# Reviewing a nanobody against a Burkholderiaceae lysozyme

Target lysozyme: MIISLSEIETRFNRDIWLPLYQFEYDALVSVAFNCGAFRGSNALIAQINSGEHGKMFDFLLSYRIGNNAKLKRRRFQEARLFETGIYDATH

Starting nanobody: QVQLQESGGGLVQAGGSLRLSCAASGIIDNFEFMAWYRQTPGKQRERIAIIFKDGETRYVDSVKGRFTISRDDAKNTMYLQMNSLIPEDTAVYYCNLLLDRSGSWERFWGRGTQVTVSS

Backbone model:
């Protein structure tokens, strides 16, 4: 099932109950949109809601990348955005 | 094969300083970051400082302003300058390196170095 950005954002606004900086939120939305699977977002939401903010970088780094080099690079950029607030334009 | 070797750990009194080193051997041209983790018994490893290939750094709040990560590219060595140490900094400190592999990431870990801060 293809999921829209607005569906993802509606879900995140409803189901994420810990405060996030905008850049952290943007990183999570980018991951969820790229994955395209509504159920795949359950694990993402559960991880952020666990309260272990400092583990999110390592979680995102390998999240749903399979053996795809483009996804691997994208996850790194998304994880770095979450960690640092730096929007990397060199995807 | 990449290997990481930490050094510089030891016993220090509260308020003191230590400088940890992590020397990387092998080919690391395609690394993305190096980082320092620490671990106390019964707890998971915690990343406390990270330095990216482009020199950007980040720290967890508990060490900001006290710890500084840096890198000497010519020596393939990363450092952690630890100032104003407190007993809560007592842990085994590990260096970590992430290499870009086709289709995957590869992580390398050092063996760790003990830092003990006495009150």
């Amino acid at each position: 099932m293809i999921i829209s950005l607005s569906e993802i954002e509606t879900r995140f606004n409803r189901d994420i109950w810990l405060p996030l900086y905008q850049f952290e939120y943007d990183a999570l939305v980018s991951v969820a949109f790229n994955c395209g699977a509504f159920r795949g977002s359950n694990a993402l939401i559960a991880q952020i809601n666990s309260g272990e903010h400092g583990k999110m970088f390592d979680f995102l780094l390998s999240y749903r990348i399979g053996n795809n080099a483009k996804l691997k690079r994208r996850r790194f950029q998304e994880a770095r955005l979450f960690e640092t607030g730096i929007y990397d334009a060199t995807h | 094969q990449v290997q990481l070797q930490e050094s510089g750990g030891g016993l220090v009194q509260a308020g003191g300083s230590l400088r940890l080193s992590c020397a990387a051997s092998g080919i690391i041209d395609n690394f993305e970051f190096m980082a320092w983790y620490r671990q106390t018994p019964g707890k998971q490893r915690e990343r406390i400082a990270i330095i990216f290939k482009d020199g950007e750094t980040r720290y967890v709040d508990s060490v900001k302003g006290r710890f500084t990560i840096s890198r000497d590219d010519a020596k393939n060595t990363m450092y952690l300058q630890m100032n104003s140490l407190i007993p809560e900094d007592t842990a085994v400190y590990y260096c970590n390196l992430l290499l870009d592999r086709s289709g995957s990431w590869e992580r390398f870990w050092g063996r760790g170095t003990q830092v003990t801060v006495s009150s």

The site is mostly helical. Target F57, L61 and F76 offer a hydrophobic surface, accompanied by basic K55, K72, R73 and R80, acidic D58 and E83, and T84 and the loop residue I86. All three CDRs and part of the nanobody framework touch it.

Every structure and binding change here is a computed prediction, not an observation. Numbering is sequential along each chain, with no antibody scheme. Swaps are always in the binder, and each mutant is built on and compared with the baseline, the best design so far.

## R58K and R107K

Binder R58, in CDR2, rests on target T84 and hydrogen-bonds to its backbone, while R107, in CDR3, forms a salt bridge with target D58. Predicted affinity is flat, and the baseline stays. The lysines keep these interactions, suggesting that either long, basic side chain can serve, although framework hydrogen bonds to target K55 and D58 drop out.

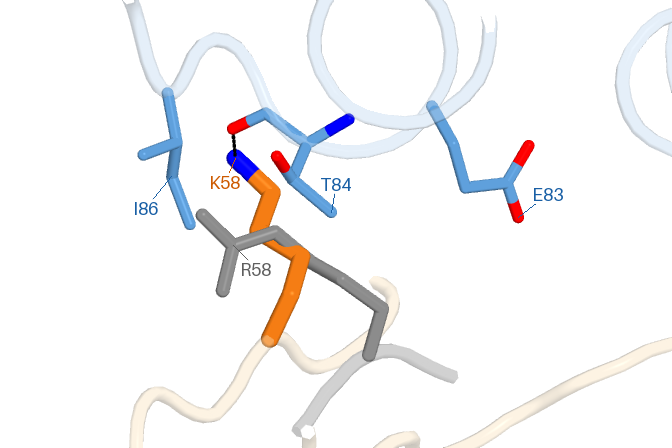
R58K beside target E83, T84 and I86, with the old side chain gray, the new one orange and target residues blue. Only one of the repeated predictions is pictured each time, with dashes for its possible hydrogen bonds; the description keeps to bonds found in a majority of the models.

## E32Q

In CDR1, E32 pairs with target R73 and leans on F76. The prediction shows no real departure from the baseline. Q32 keeps the F76 contact but loses the salt bridge, and binder D100 also lets go of R73. The charge at 32 appears dispensable.

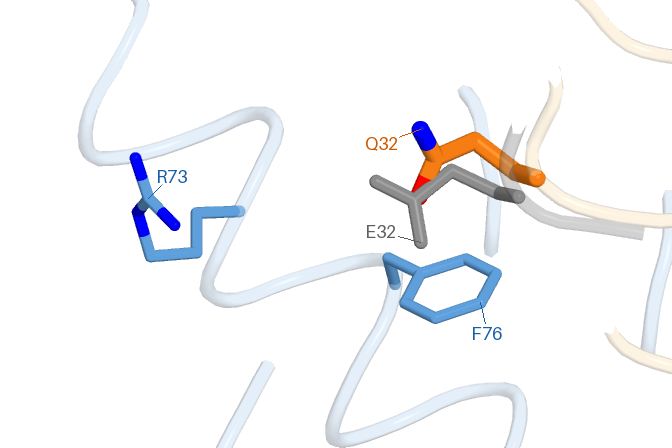
E32Q near target R73 and F76.

## F52S and D100G

F52, in CDR2, sits among target F57, F76, R80 and T84, and D100, in CDR3, bridges to target K72 and R73. The pair brings a large predicted loss of affinity, and the mutant cannot be placed reliably on the target. Removing the ring or the charge could be responsible, and this mutant cannot separate them.

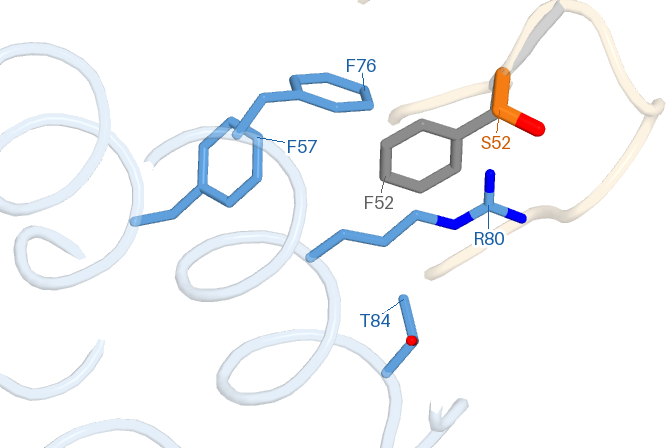
F52S laid onto the baseline pose, with target F57, F76, R80 and T84.

## E32Y and G103D

E32 contacts target R73 and F76, while G103, in CDR3, only grazes the target's G66–A69 stretch and K72. The mutant is a better predicted binder and becomes the baseline. Y32 lies against F76, and D103 finds no steady partner. Salt bridges from binder R47 to target D58 and from binder D100 to target K72 disappear. An aromatic neighbor may suit F76, or aspartate may restrain the loop, but neither swap can take sole credit.

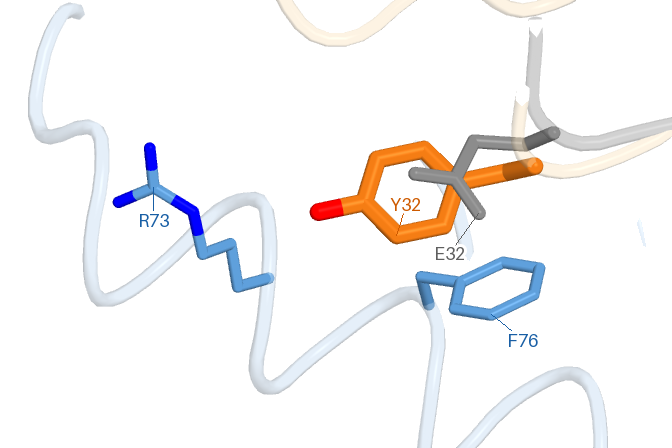
E32Y near target R73 and F76.

## E56V

E56, in CDR2, lies against target I86. The valine mutant is expected to bind better and is carried forward. V56 keeps that contact, while binder W105 shifts from target R73 and F76 toward I65. A nonpolar side chain probably suits the isoleucine better than a carboxylate, which is costly to shield from water.

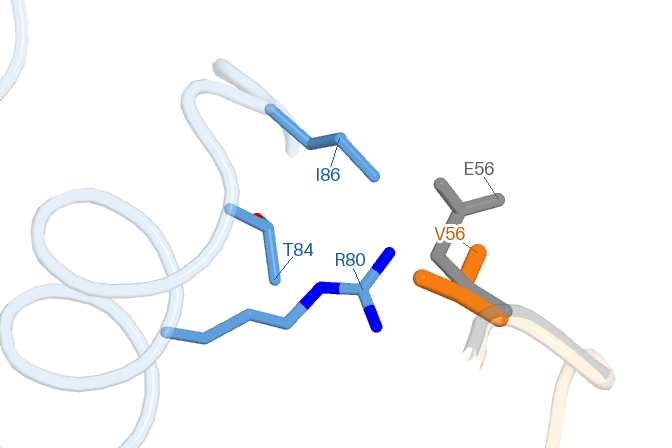
E56V with target R80, T84 and I86.

## S104K

S104, in CDR3, touches target K72. The swap is neutral for predicted binding, so the baseline stands. K104 holds no steady contact, and binder W105 returns to target R73 and F76. The serine's contact seems to contribute little.

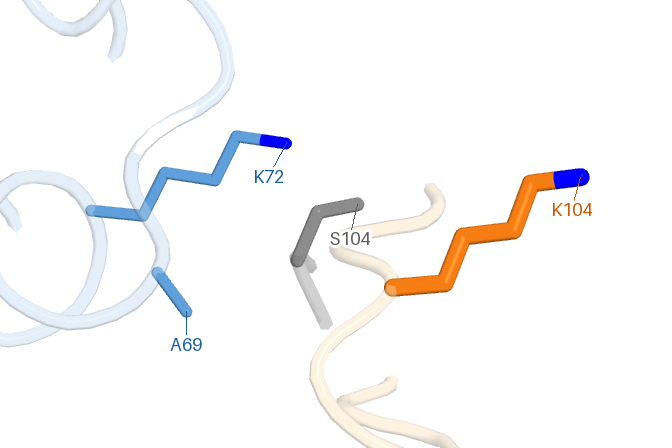
S104K near target A69 and K72.

## D54H

D54, in CDR2, forms a salt bridge with target R80. Predicted affinity goes down, and the swap is dropped. H54 gives up R80 and settles against target I86, which binder V56 no longer touches. Both the lost charge pair and the displaced valine contact may contribute.

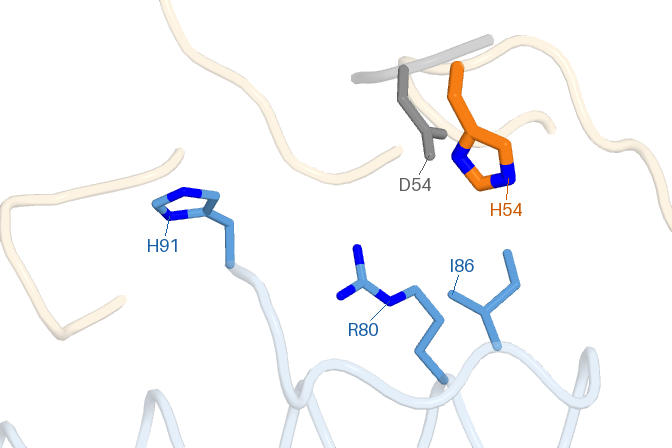
D54H with target R80, I86 and H91.

## Y32M

Y32 rests on target F76. With methionine, predicted affinity stays about level and the baseline is kept. M32 also reaches F76, while binder D100 trades target R73 for K72. An aromatic ring is apparently not required here.

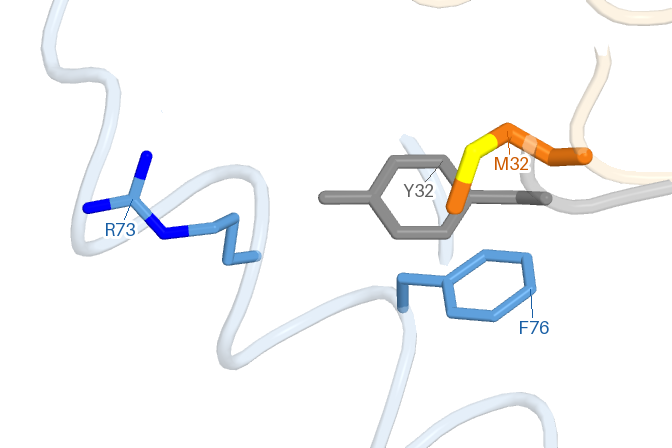
Y32M near target R73 and F76.

## F52W

F52 is surrounded by target F57, F76, R80 and T84. Tryptophan causes a large predicted loss and is not kept. W52 retains those neighbors and adds target E83, but binder F33 loses target F76. The larger ring may crowd a space that fits phenylalanine, though the contacts alone do not explain so steep a fall.

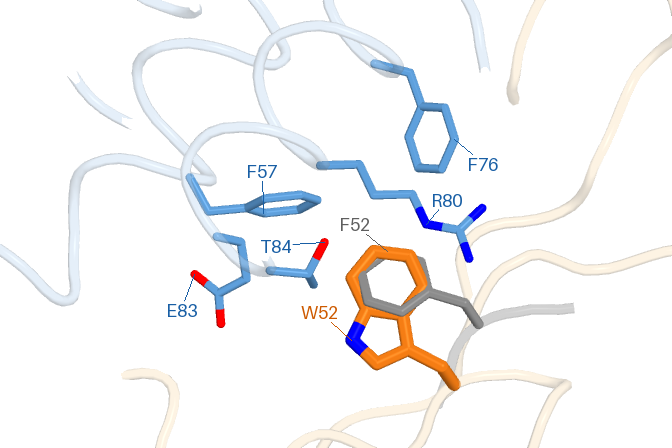
F52W among target F57, F76, R80, E83 and T84.

## Y32F

This swap removes the hydroxyl from the ring lying on target F76. The mutant is predicted to be about as good a binder as the baseline, which stays. F32 touches both F76 and R73, so the hydroxyl seems unnecessary.

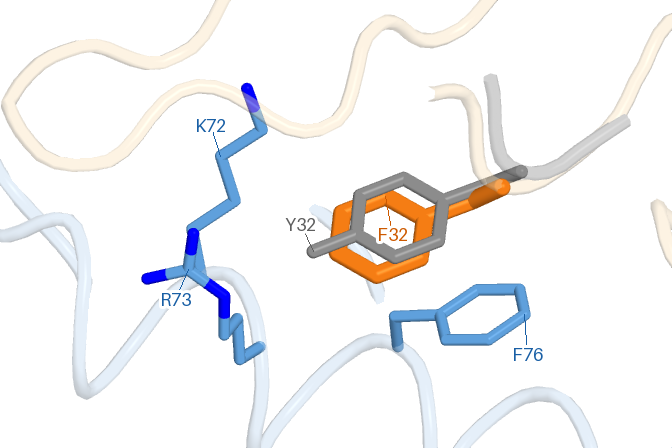
Y32F with target K72, R73 and F76.

## R58G

Binder R58 now runs along target E83 and T84, still hydrogen-bonding to the T84 backbone. The mutant is expected to bind worse and is set aside. Glycine only brushes E83. Binder V56 picks up T84, but that apparently cannot replace the long side chain and its hydrogen bond.

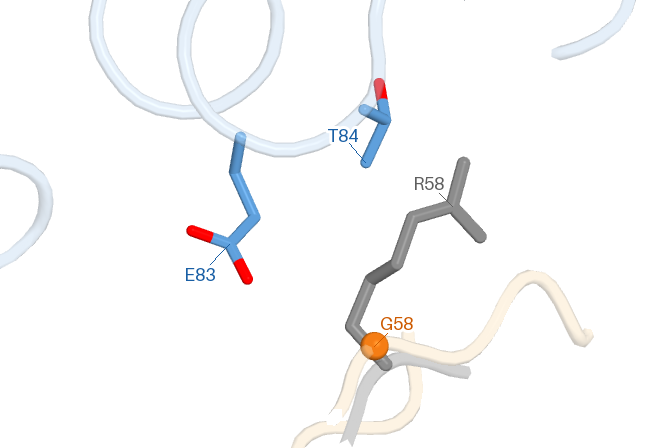
R58G beside target E83 and T84.

## F52T and D100E

F52 contacts target F57, F76, R80 and T84, and D100 pairs with target R73. Together the swaps badly hurt predicted binding, and no dependable docking arrangement emerges. Glutamate keeps the charge whereas threonine removes the ring, which casts suspicion on position 52 without isolating it.

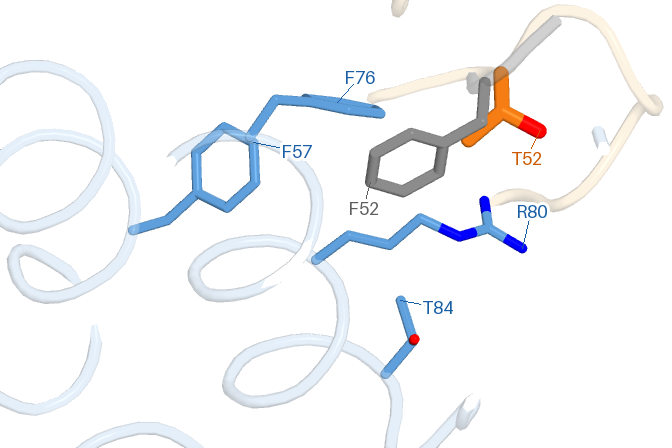
F52T laid onto the baseline pose, with target F57, F76, R80 and T84.

## R58H and S104I

Binder R58 lies along target E83 and T84, and S104 touches target K72. Predicted affinity falls, so neither swap is kept. H58 stays against both residues but hydrogen-bonds to E83 instead of the T84 backbone, while I104 makes a backbone hydrogen bond to K72. Losing the T84 bond would fit the results with lysine and glycine at 58, though I104 may share the blame.

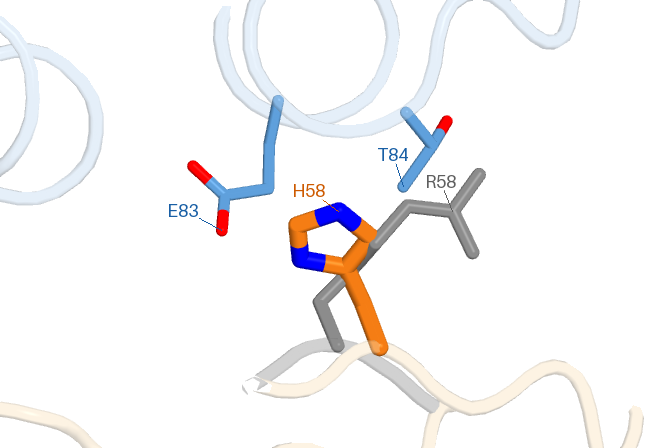
R58H beside target E83 and T84.

## F52T

Here threonine alone replaces the ring between target F57, F76, R80 and T84. The prediction is a steep decline from the baseline, again with an uncertain binding position. F52T is therefore sufficient for such a loss, probably because a small polar side chain leaves this largely hydrophobic space unfilled.

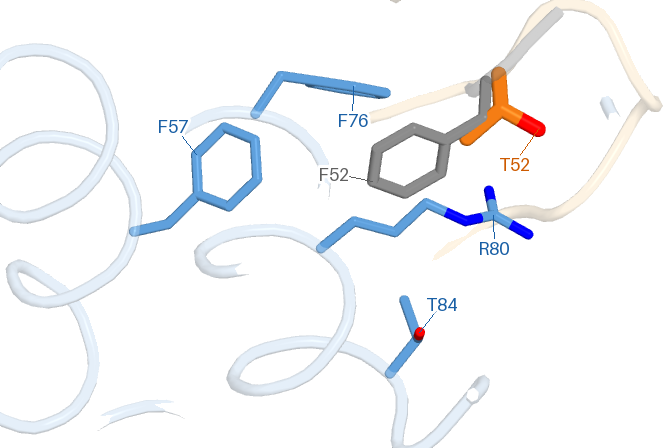
The single swap F52T laid onto the baseline pose, with target F57, F76, R80 and T84.

## W105L

W105, in CDR3, lies against target L61, S62, I65 and K72. Leucine gives a predicted gain in affinity and joins the baseline. L105 sits against target K72 and R73, and binder L98 gains contact with target F76. Leucine may fit the aliphatic stems of those basic residues and let the loop settle. The tryptophan's shifting contacts in earlier mutants hint that it lacked a snug seat.

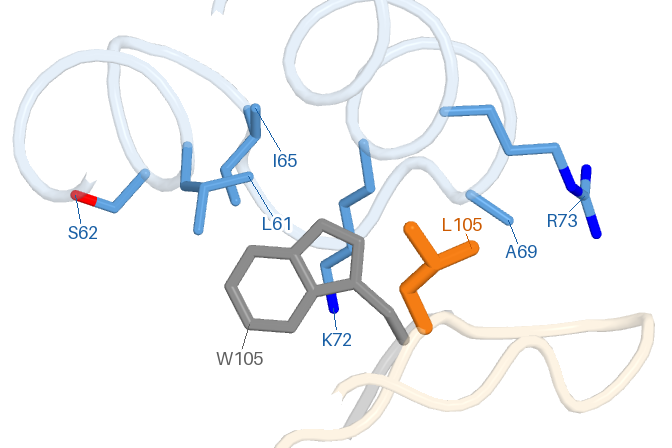
W105L with target L61, S62, I65, A69, K72 and R73.

## S102Y

S102, in CDR3, makes a backbone hydrogen bond to target R73. The mutant is modelled as binding about as well as the baseline, which stays. Y102 keeps the bond and adds no contact, as expected if the main chain does the work.

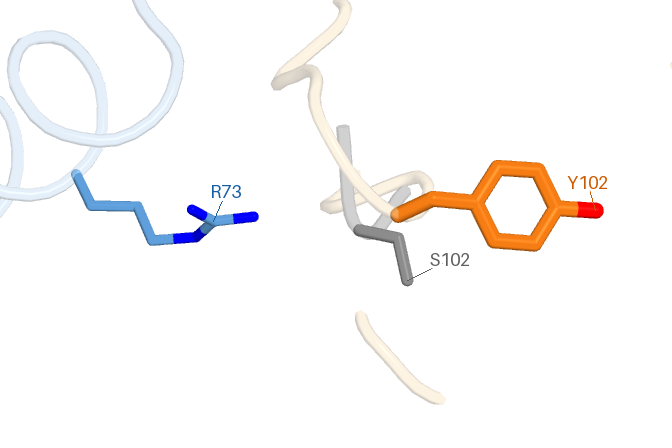
S102Y beside target R73.

## I50Y

I50, in CDR2, sits against target F57. The mutant is expected to bind far worse and is dropped. Y50 still touches F57 and hydrogen-bonds to target E83, but binder R58 loses its contact with E83. The new bond probably cannot pay for forcing a bulky, polar-tipped ring into this space.

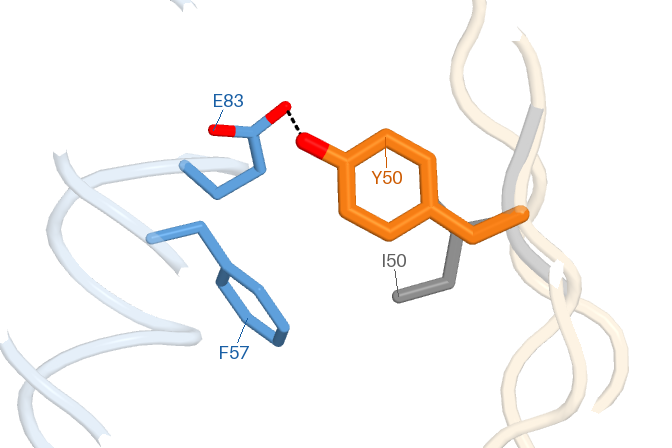
I50Y with target F57 and E83.

## F33I

F33, in CDR1, spans target F57, L61 and F76. The swap hurts predicted binding and is not kept. I33 holds F57 and F76 but misses L61, suggesting that the ring's reach matters as well as its hydrophobicity.

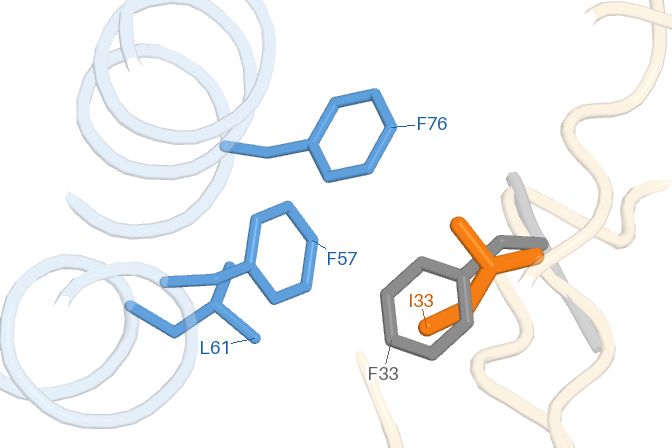
F33I with target F57, L61 and F76.

## V56I and D100E

V56 touches target I86, and D100 pairs with target R73. Predicted affinity is flat, leaving the baseline unchanged. I56 and E100 preserve both interactions. Binder L105 gains a backbone hydrogen bond to target K72 as S102 loses its own to R73. Both positions seem to tolerate a slightly larger side chain of the same character, at least together.

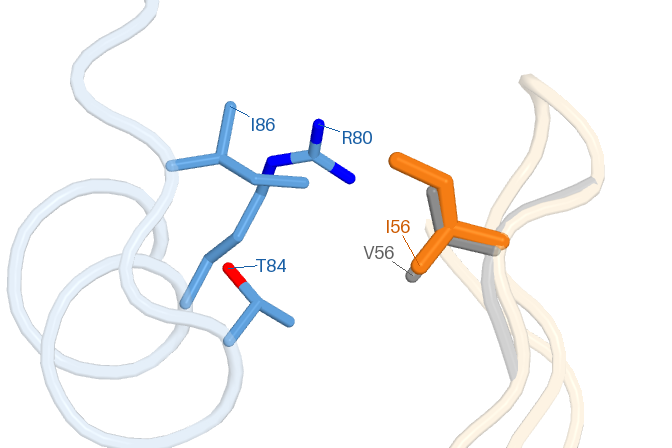
V56I with target R80, T84 and I86.

## The resulting design

The best design overall carries E32Y, E56V, G103D and W105L. It is predicted to bind far better than the starting nanobody, with a confidently modelled interface.

Final sequence: QVQLQESGGGLVQAGGSLRLSCAASGIIDNFYFMAWYRQTPGKQRERIAIIFKDGVTRYVDSVKGRFTISRDDAKNTMYLQMNSLIPEDTAVYYCNLLLDRSDSLERFWGRGTQVTVSS

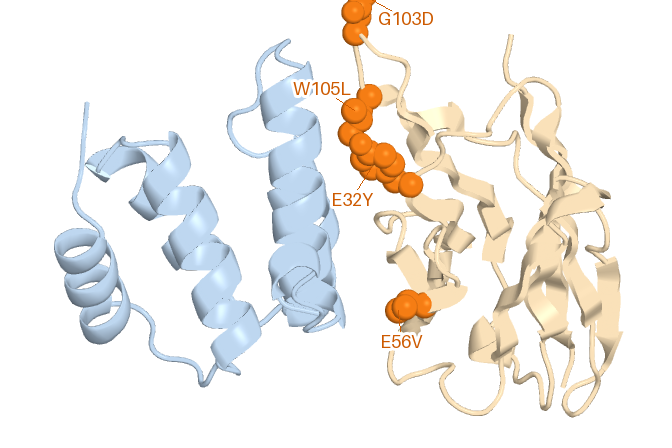
The final complex, with the target pale blue, the binder pale orange and side chains that differ from the start as orange spheres.

## What this target wants

The predictions favor a closely fitted hydrophobic core over target F57, L61 and F76, built from binder F33, I50 and F52. Phenylalanine at 52 looks especially important, since both smaller and larger replacements fare far worse. Around the core, they favor valine or possibly isoleucine at 56 against target I86, and leucine at 105 against target K72 and R73. At 32, tyrosine, phenylalanine and methionine serve about equally against target F76.

Among polar contacts, the predictions favor aspartate at 54 for target R80 and a long, basic residue at 58 that reaches the backbone of target T84. The best design also keeps an acid at 100 for target R73 and a base at 107 for target D58, though their individual worth is not isolated. Framework Y37, Q44 and R47 meet target D58, K55 and E83, respectively, and remain untested. Side chains at 102 and 104 appear to offer little.

The changes to avoid are resizing 52, enlarging 50, shrinking 33, and giving up the polar contacts at 54 or 58. Added contacts are a poor guide: W52 and Y50 both gain target E83, yet both sharply lower predicted affinity.